# Mutating a nanobody against an NlpC/P60 protein

The starting design is a 120-residue nanobody with no reliably predicted position on its target, an NlpC/P60 domain-containing protein from Thioalkalivibrio. None of these binders was made or tested; all structures and binding effects are predictions.

Target, possibly one domain of the protein: MSPTPEAGLERSEVVLTALGHLDTPYQYGGTDATGLDCSALVQRAYREAGRAVPRTTRDQARAATRREGPPTPGDVVFFAINGNQIDHVGVYVGDGRFVHAPSARGQVRIEHLDNPYWAPRTRFAGHFFN

Starting binder: QVQLQESGGGLVQAGGSLRLSCAASGRTDSIIYMAWFRQTPGKEREFVAAIWHRSGFILYADSVKGRLTISRGNAKNTVSLQMNVLKPDDTAVYYCAAGALEGGKLRFYWGQGTQVTVSS

A model of the two together, with the target as the first chain:
């Protein structure tokens, strides 16, 4: 028995869409001059894979199916930056890296989960592939 | 719309090299990036490398950095994956993928895959 070539295709689509924002400023949906935030990046990446996802980080955290153990590419990772409440999210793309929109005017970036800033702020990983 | 054809797979001894190629045909005007993924049986498809059309930006998975090199091929809409110092763990089906912007929507396209087998 062998898995089909389509195994993990939705996850691959999420990953490629999130990475697409690294080089697709202004004209491709997610990086306009006024407003890509962290949860919008996640929403757009999942929408391209055919999955509706809540708009806000808080609603995403509540809706996500929590991952037991390490994240898998296509999962999302939730962070608490300002206090104990989850207020930031990114897309895990493998090998300890995630893609996120760090601020409304900041460019989409790749960061490492082991980074001393991000590691202590990481709360959990999850997904919307139910 | 976009068809992708991989070539260059095969059997190689550990420590050896292979060069994979992928050619895109059809409606290629809208391609933003081309990428390689790989899959072993029982595992999810794993990102390997990608190259963006306009900027030439390149991203590698950490597991292949320094050993695998993605580049543009000789023909337009062709990418190559040079694979050096191959390990048995690199054994997989390698898939070409493309992201294309069609009518403001990003569309994914996948090739059929090419087998790479690295013997010890």
């Amino acid at each position: 028995m062998s898995p089909t070539p389509e195994a993990g295709l939705e996850r691959s689509e999420v990953v490629l869409t999130a990475l697409g924002h690294l080089d697709t400023p202004y004209q491709y949906g997610g990086t306009d001059a006024t407003g890509l935030d962290c949860s919008a990046l996640v929403q757009r990446a999942y929408r391209e894979a055919g999955r509706a996802v809540p708009r806000t980080t808080r609603d995403q955290a509540r809706a996500a199916t929590r991952r037991e153990g390490p994240p898998t590419p296509g999962d999302v990772v939730f962070f608490a930056i300002n206090g104990n409440q989850i207020d930031h999210v990114g897309v895990y793309v493998g090998d300890g890296r995630f893609v996120h929109a760090p601020s409304a005017r900041g460019q989409v970036r790749i960061e490492h989960l082991d980074n001393p800033y991000w590691a202590p702020r990481t709360r959990f990983a999850g997904h919307f592939f139910n | 719309q976009v068809q992708l054809q991989e070539s260059g797979g095969g059997l190689v001894q550990a420590g050896g090299s292979l060069r994979l190629s992928c050619a895109a045909s059809g409606r290629t005007d809208s391609i933003i990036y081309m990428a390689w993924f790989r899959q072993t049986p029982g595992k999810e498809r794993e990102f390997v490398a990608a190259i963006w059309h306009r900027s030439g930006f390149i991203l590698y998975a950490d597991s292949v950095k320094g050993r695998l090199t993605i580049s543009r091929g000789n023909a337009k809409n062709t990418v190559s994956l040079q694979m050096n110092v191959l390990k048995p763990d690199d054994t997989a089906v390698y898939y070409c993928a493309a992201g294309a912007l069609e009518g403001g929507k990003l569309r994914f396209y996948w090739g059929q895959g090419t087998q790479v087998t690295v013997s010890s």

Numbering is sequential along each chain, not by an antibody scheme. Each variant is compared with the incumbent, the best design so far.

## 1. Y33→D

Problem: Does Y33→D in CDR1 increase binding, decrease it or leave it unchanged?

Solution: Predicted binding decreases. Neither the tyrosine nor the aspartate version docks reliably, so contacts cannot explain the difference.

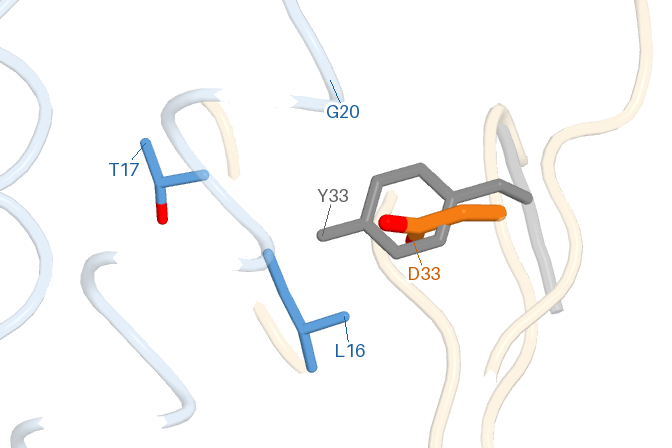
Y33→D near target L16, T17 and G20, with the old side chain gray, the new one orange and target residues blue. In every panel, a dashed line is a polar contact in that particular model; the text counts only contacts that most of the models share.

## 2. Y33→S

Problem: Is Y33→S a good or bad idea?

Solution: Good: predicted affinity rises, and serine is carried forward. The binder now has a defined pose, with its S33 grazing target G20. Given the aspartate result, a side chain both small and uncharged may let it approach this helix.

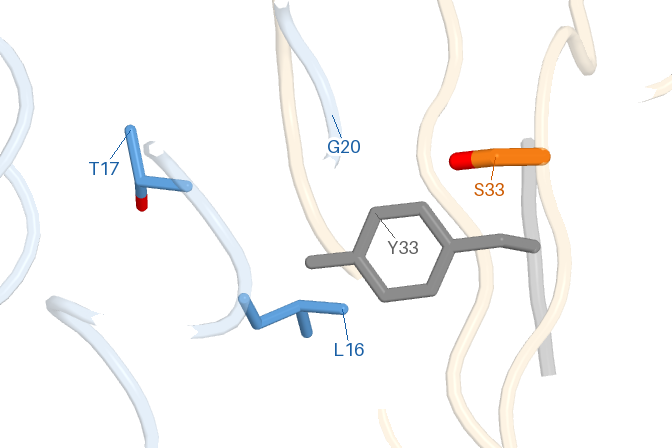
Y33→S beside target L16, T17 and G20.

## 3. L59→R

Problem: Should L59→R in CDR2 be avoided?

Solution: Yes, modelled binding drops sharply. Leucine rests against target L19, R97 and I110, whereas the variant has no dependable pose. Arginine probably spoils a hydrophobic fit while bringing positive charge near target R97.

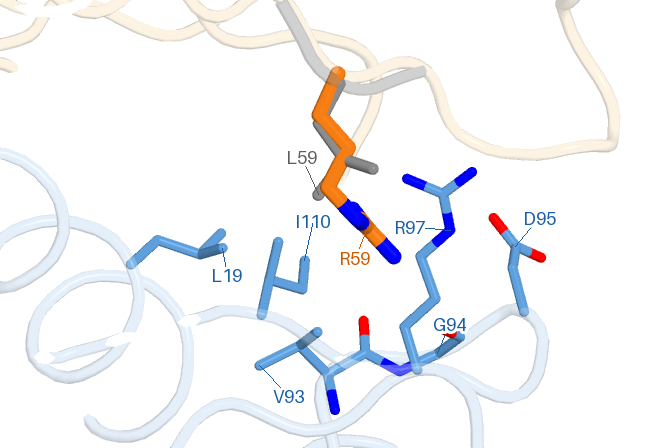
L59→R, superposed, with target L19, D95, R97 and I110.

## 4. A97→V

Problem: Is the A97→V variant at least as good as the incumbent?

Solution: Yes, it roughly matches it in predicted binding, though alanine stays. At the base of CDR3, alanine packs against target L16, while valine only brushes it. Extra hydrophobic bulk brings no evident benefit.

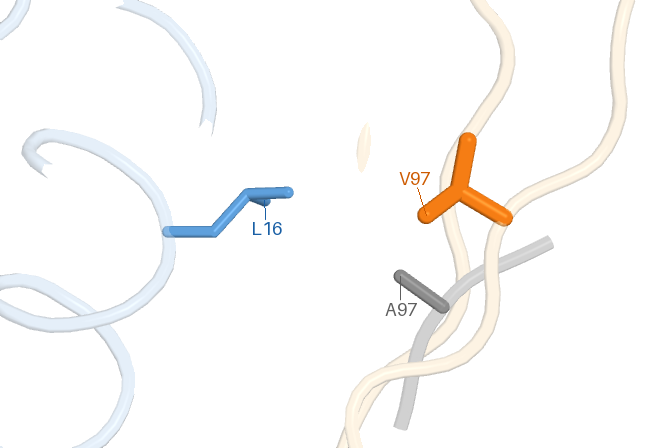
A97→V beside target L16.

## 5. F108→V

Problem: Does F108→V in CDR3 make the binder stick better?

Solution: No, computed binding stays about level, and phenylalanine remains. Its ring contacts target L16, T17 and G20; valine contacts target E13 and L16. Keeping that shared leucine contact may suffice in this pose.

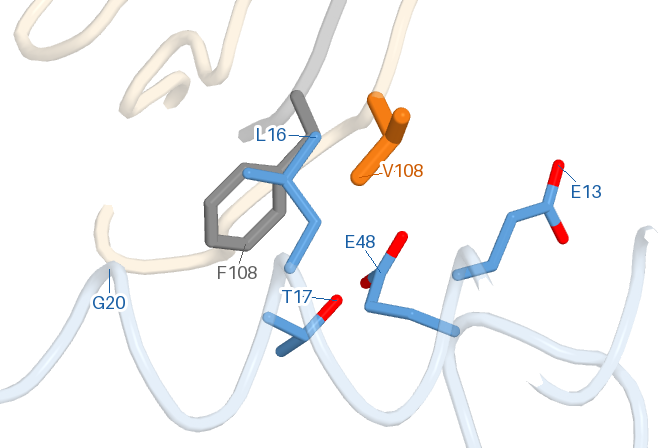
F108→V with target E13, L16, T17 and G20.

## 6. L101→R

Problem: Classify the effect of L101→R in CDR3 on binding.

Solution: Predicted binding increases greatly, making Y33→S/L101→R the incumbent. Leucine has no stable contact, and arginine only skims target Y28. The pose shifts: binder A35 meets target L16 and binder E44 meets target R11 and T72, while binder F37 and F57 leave target L16 and I110, respectively. The benefit may come from this repositioning, since arginine's own contact explains little.

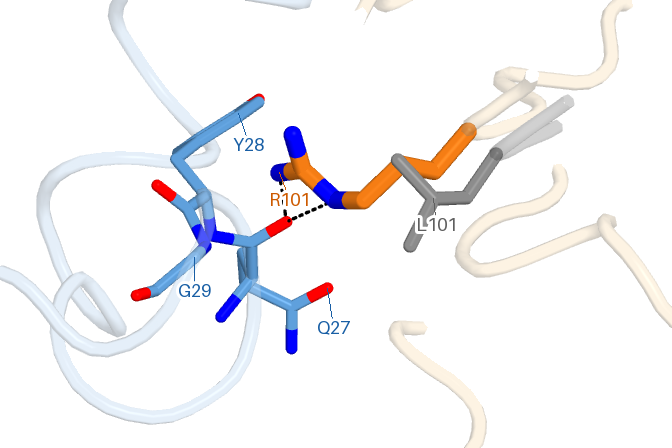
L101→R, superposed, near target Q27, Y28 and G29.

## 7. F57→H

Problem: F57→H in CDR2: good idea or bad?

Solution: Bad; expected binding drops. Phenylalanine lies against target L22 and D23, but histidine holds no lasting contact. Its smaller, more polar ring probably covers this patch less well, even though binder W52 gains contact with target D23.

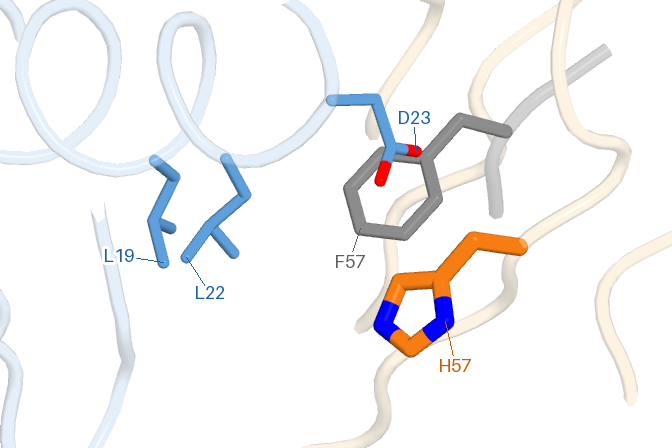
F57→H with target L19, L22 and D23.

## 8. F108→L

Problem: Is F108→L a mutation to avoid?

Solution: Yes, predicted binding weakens. Both side chains touch target E13 and L16, but the pose moves, separating binder A35 from target L16 and binder R45 from target L9. Other contacts form, so the cause is unclear.

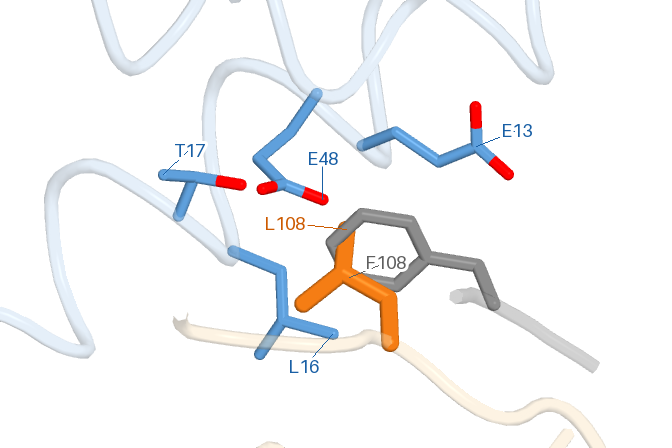
F108→L with target E13, L16, T17 and E48.

## 9. L106→V

Problem: The bar is to equal the incumbent. Does L106→V in CDR3 clear it?

Solution: No, it is predicted to fall far short. Leucine packs against target E48 and hydrogen-bonds to it through the binder backbone; with valine, no reliable pose emerges. A shorter side chain branching close to the backbone may disturb the loop.

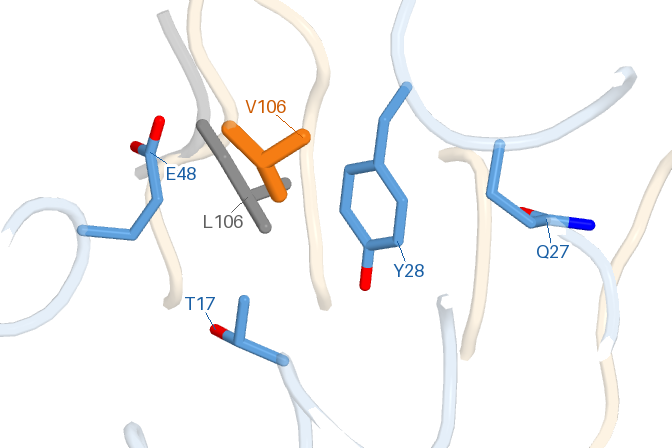
L106→V, superposed, near target T17, Y28 and E48.

## 10. L106→Y

Problem: Does L106→Y improve the binder's grip?

Solution: No, modelled binding is much worse. Tyrosine gives up target E48 to lie against target L16, T17 and G20, hydrogen-bonding to the backbone of that leucine. The binder shifts, and its E44 loses packing with target R11 and T72. Accommodating the ring apparently costs more than its contacts return.

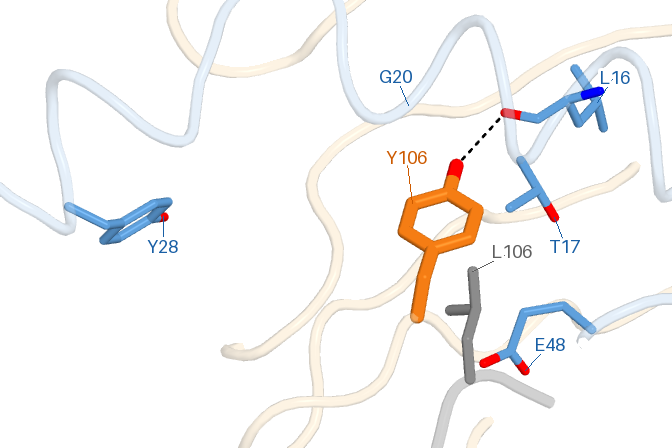
L106→Y with target L16, T17, G20 and E48.

## 11. S33→E

Problem: Is binding increased, decreased or unchanged by S33→E?

Solution: Decreased, by prediction. Serine now just grazes target L16. Glutamate packs against it, but the pose changes and binder E44 loses its salt bridge with target R11. Both acids tried here do worse, suggesting that negative charge suits this hydrophobic neighbourhood poorly.

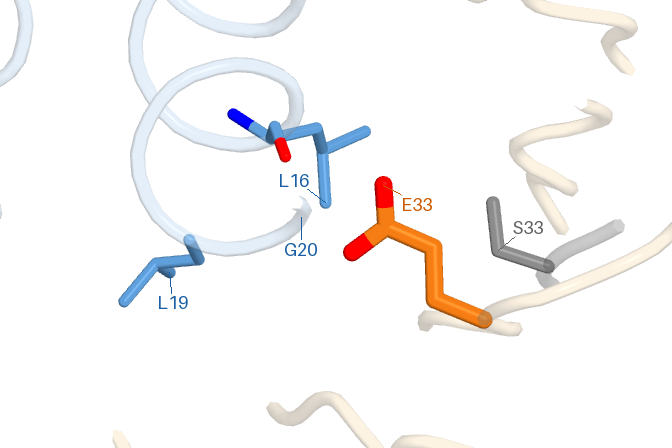
S33→E beside target L16, L19 and G20.

## 12. F108→I

Problem: Is F108→I a good or bad idea?

Solution: Bad; computed binding falls steeply. Isoleucine keeps the contacts with target E13 and L16 and adds a hydrogen bond from its backbone to target E48. However, the binder moves, and its A35 and E44 lose packing. Phenylalanine may help hold the present pose; the neutral valine result comes from an earlier one.

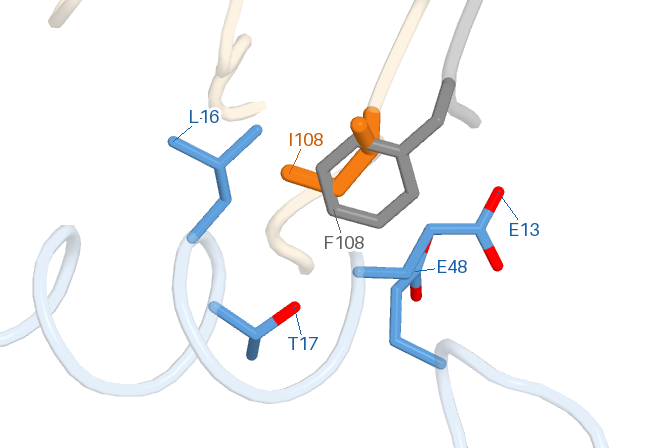
F108→I with target E13, L16, T17 and E48.

## 13. R101→E

Problem: Should R101→E be avoided?

Solution: Yes, predicted binding drops heavily. The light touch on target Y28 disappears, and binder A35 and W52 leave target L16. Arginine outperforms both leucine and glutamate, so positive charge or reach may matter, although no salt bridge accounts for it.

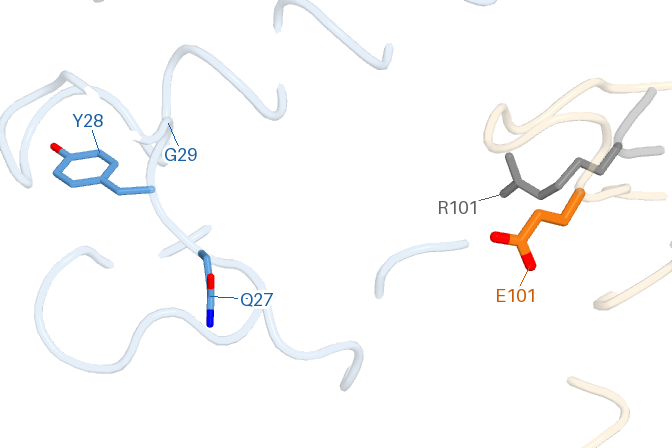
R101→E near target Q27, Y28 and G29.

## 14. G99→N

Problem: Does G99→N in CDR3 at least match the incumbent?

Solution: Yes, it far surpasses it in predicted binding and is carried forward. Glycine makes no consistent contact, whereas asparagine sits against target L16 and G20, plausibly filling space over the target's glycine. As the pose adjusts, binder F37 regains target L16, binder E44 reaches target G8, and binder W52 hydrogen-bonds to the backbone of target L19.

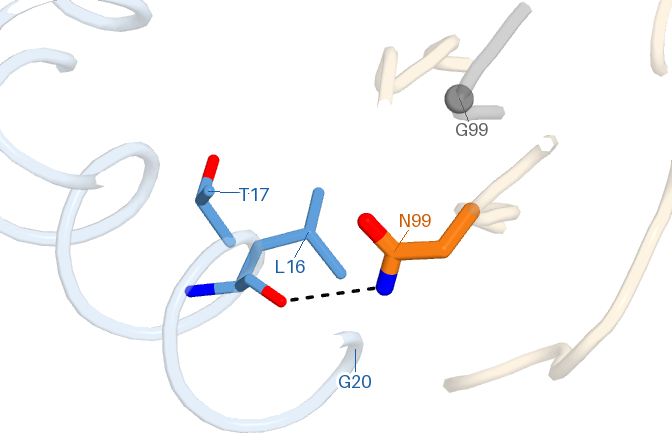
G99→N beside target L16, T17 and G20.

## 15. N99→Q

Problem: Does N99→Q make the binder hold on better?

Solution: No, expected binding is far worse. Glutamine keeps target L16 and hydrogen-bonds to target T17, but loses target G20. In the altered pose, binder W52 loses its hydrogen bond to target L19 and its packing with target L22. One extra methylene seems too long for the fit.

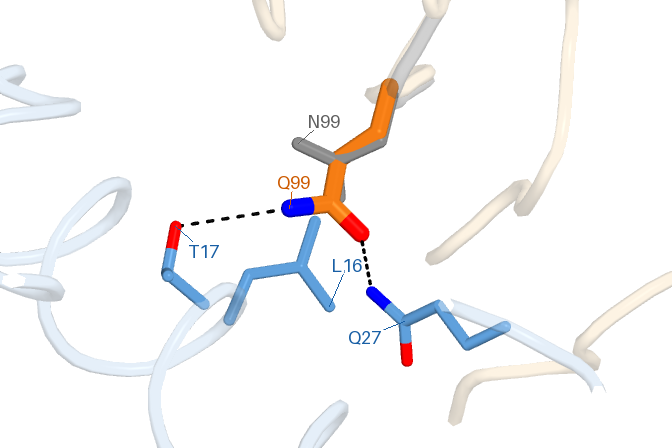
N99→Q, superposed, near target L16, T17 and Q27.

## What this target wants from a binder

The best design is Y33→S/G99→N/L101→R, with a confidently modelled interface and far better predicted binding than the start.

Final binder: QVQLQESGGGLVQAGGSLRLSCAASGRTDSIISMAWFRQTPGKEREFVAAIWHRSGFILYADSVKGRLTISRGNAKNTVSLQMNVLKPDDTAVYYCAANAREGGKLRFYWGQGTQVTVSS

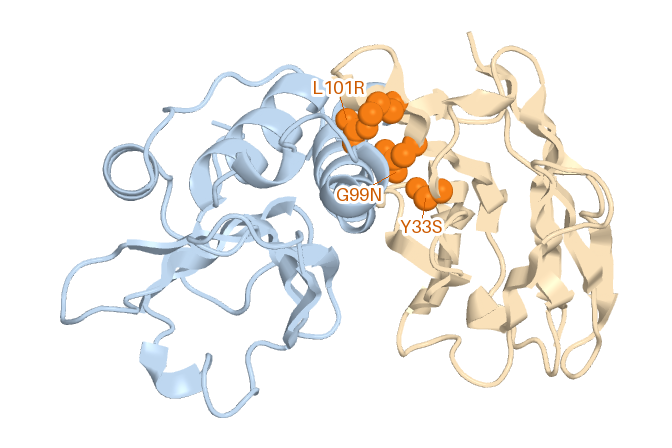
The final complex, with the target pale blue, the binder pale orange and the mutated side chains as orange spheres.

The predictions favor hydrophobic cover for the target helix around L16, which binder F37, A97, N99, F108 and W110 surround. Binder F47 and W52 meet target L19, binder L106 meets target T17, G20 and H21, and binder L59 meets target R97 and I110. Salt bridges join binder D62 to target R97 and binder R107 to target E48, though no variant tests them.

On the binder, the predictions favor small, neutral serine at 33, asparagine at 99, arginine at 101, leucine at 59 and 106, and phenylalanine at 57 and, once R101 is present, at 108. They disfavor acids at 33 and 101, histidine at 57, arginine at 59, glutamine at 99, valine or tyrosine at 106, and leucine or isoleucine at 108. A new hydrogen bond is not enough reason to keep a mutation when the rest of the interface rearranges around it.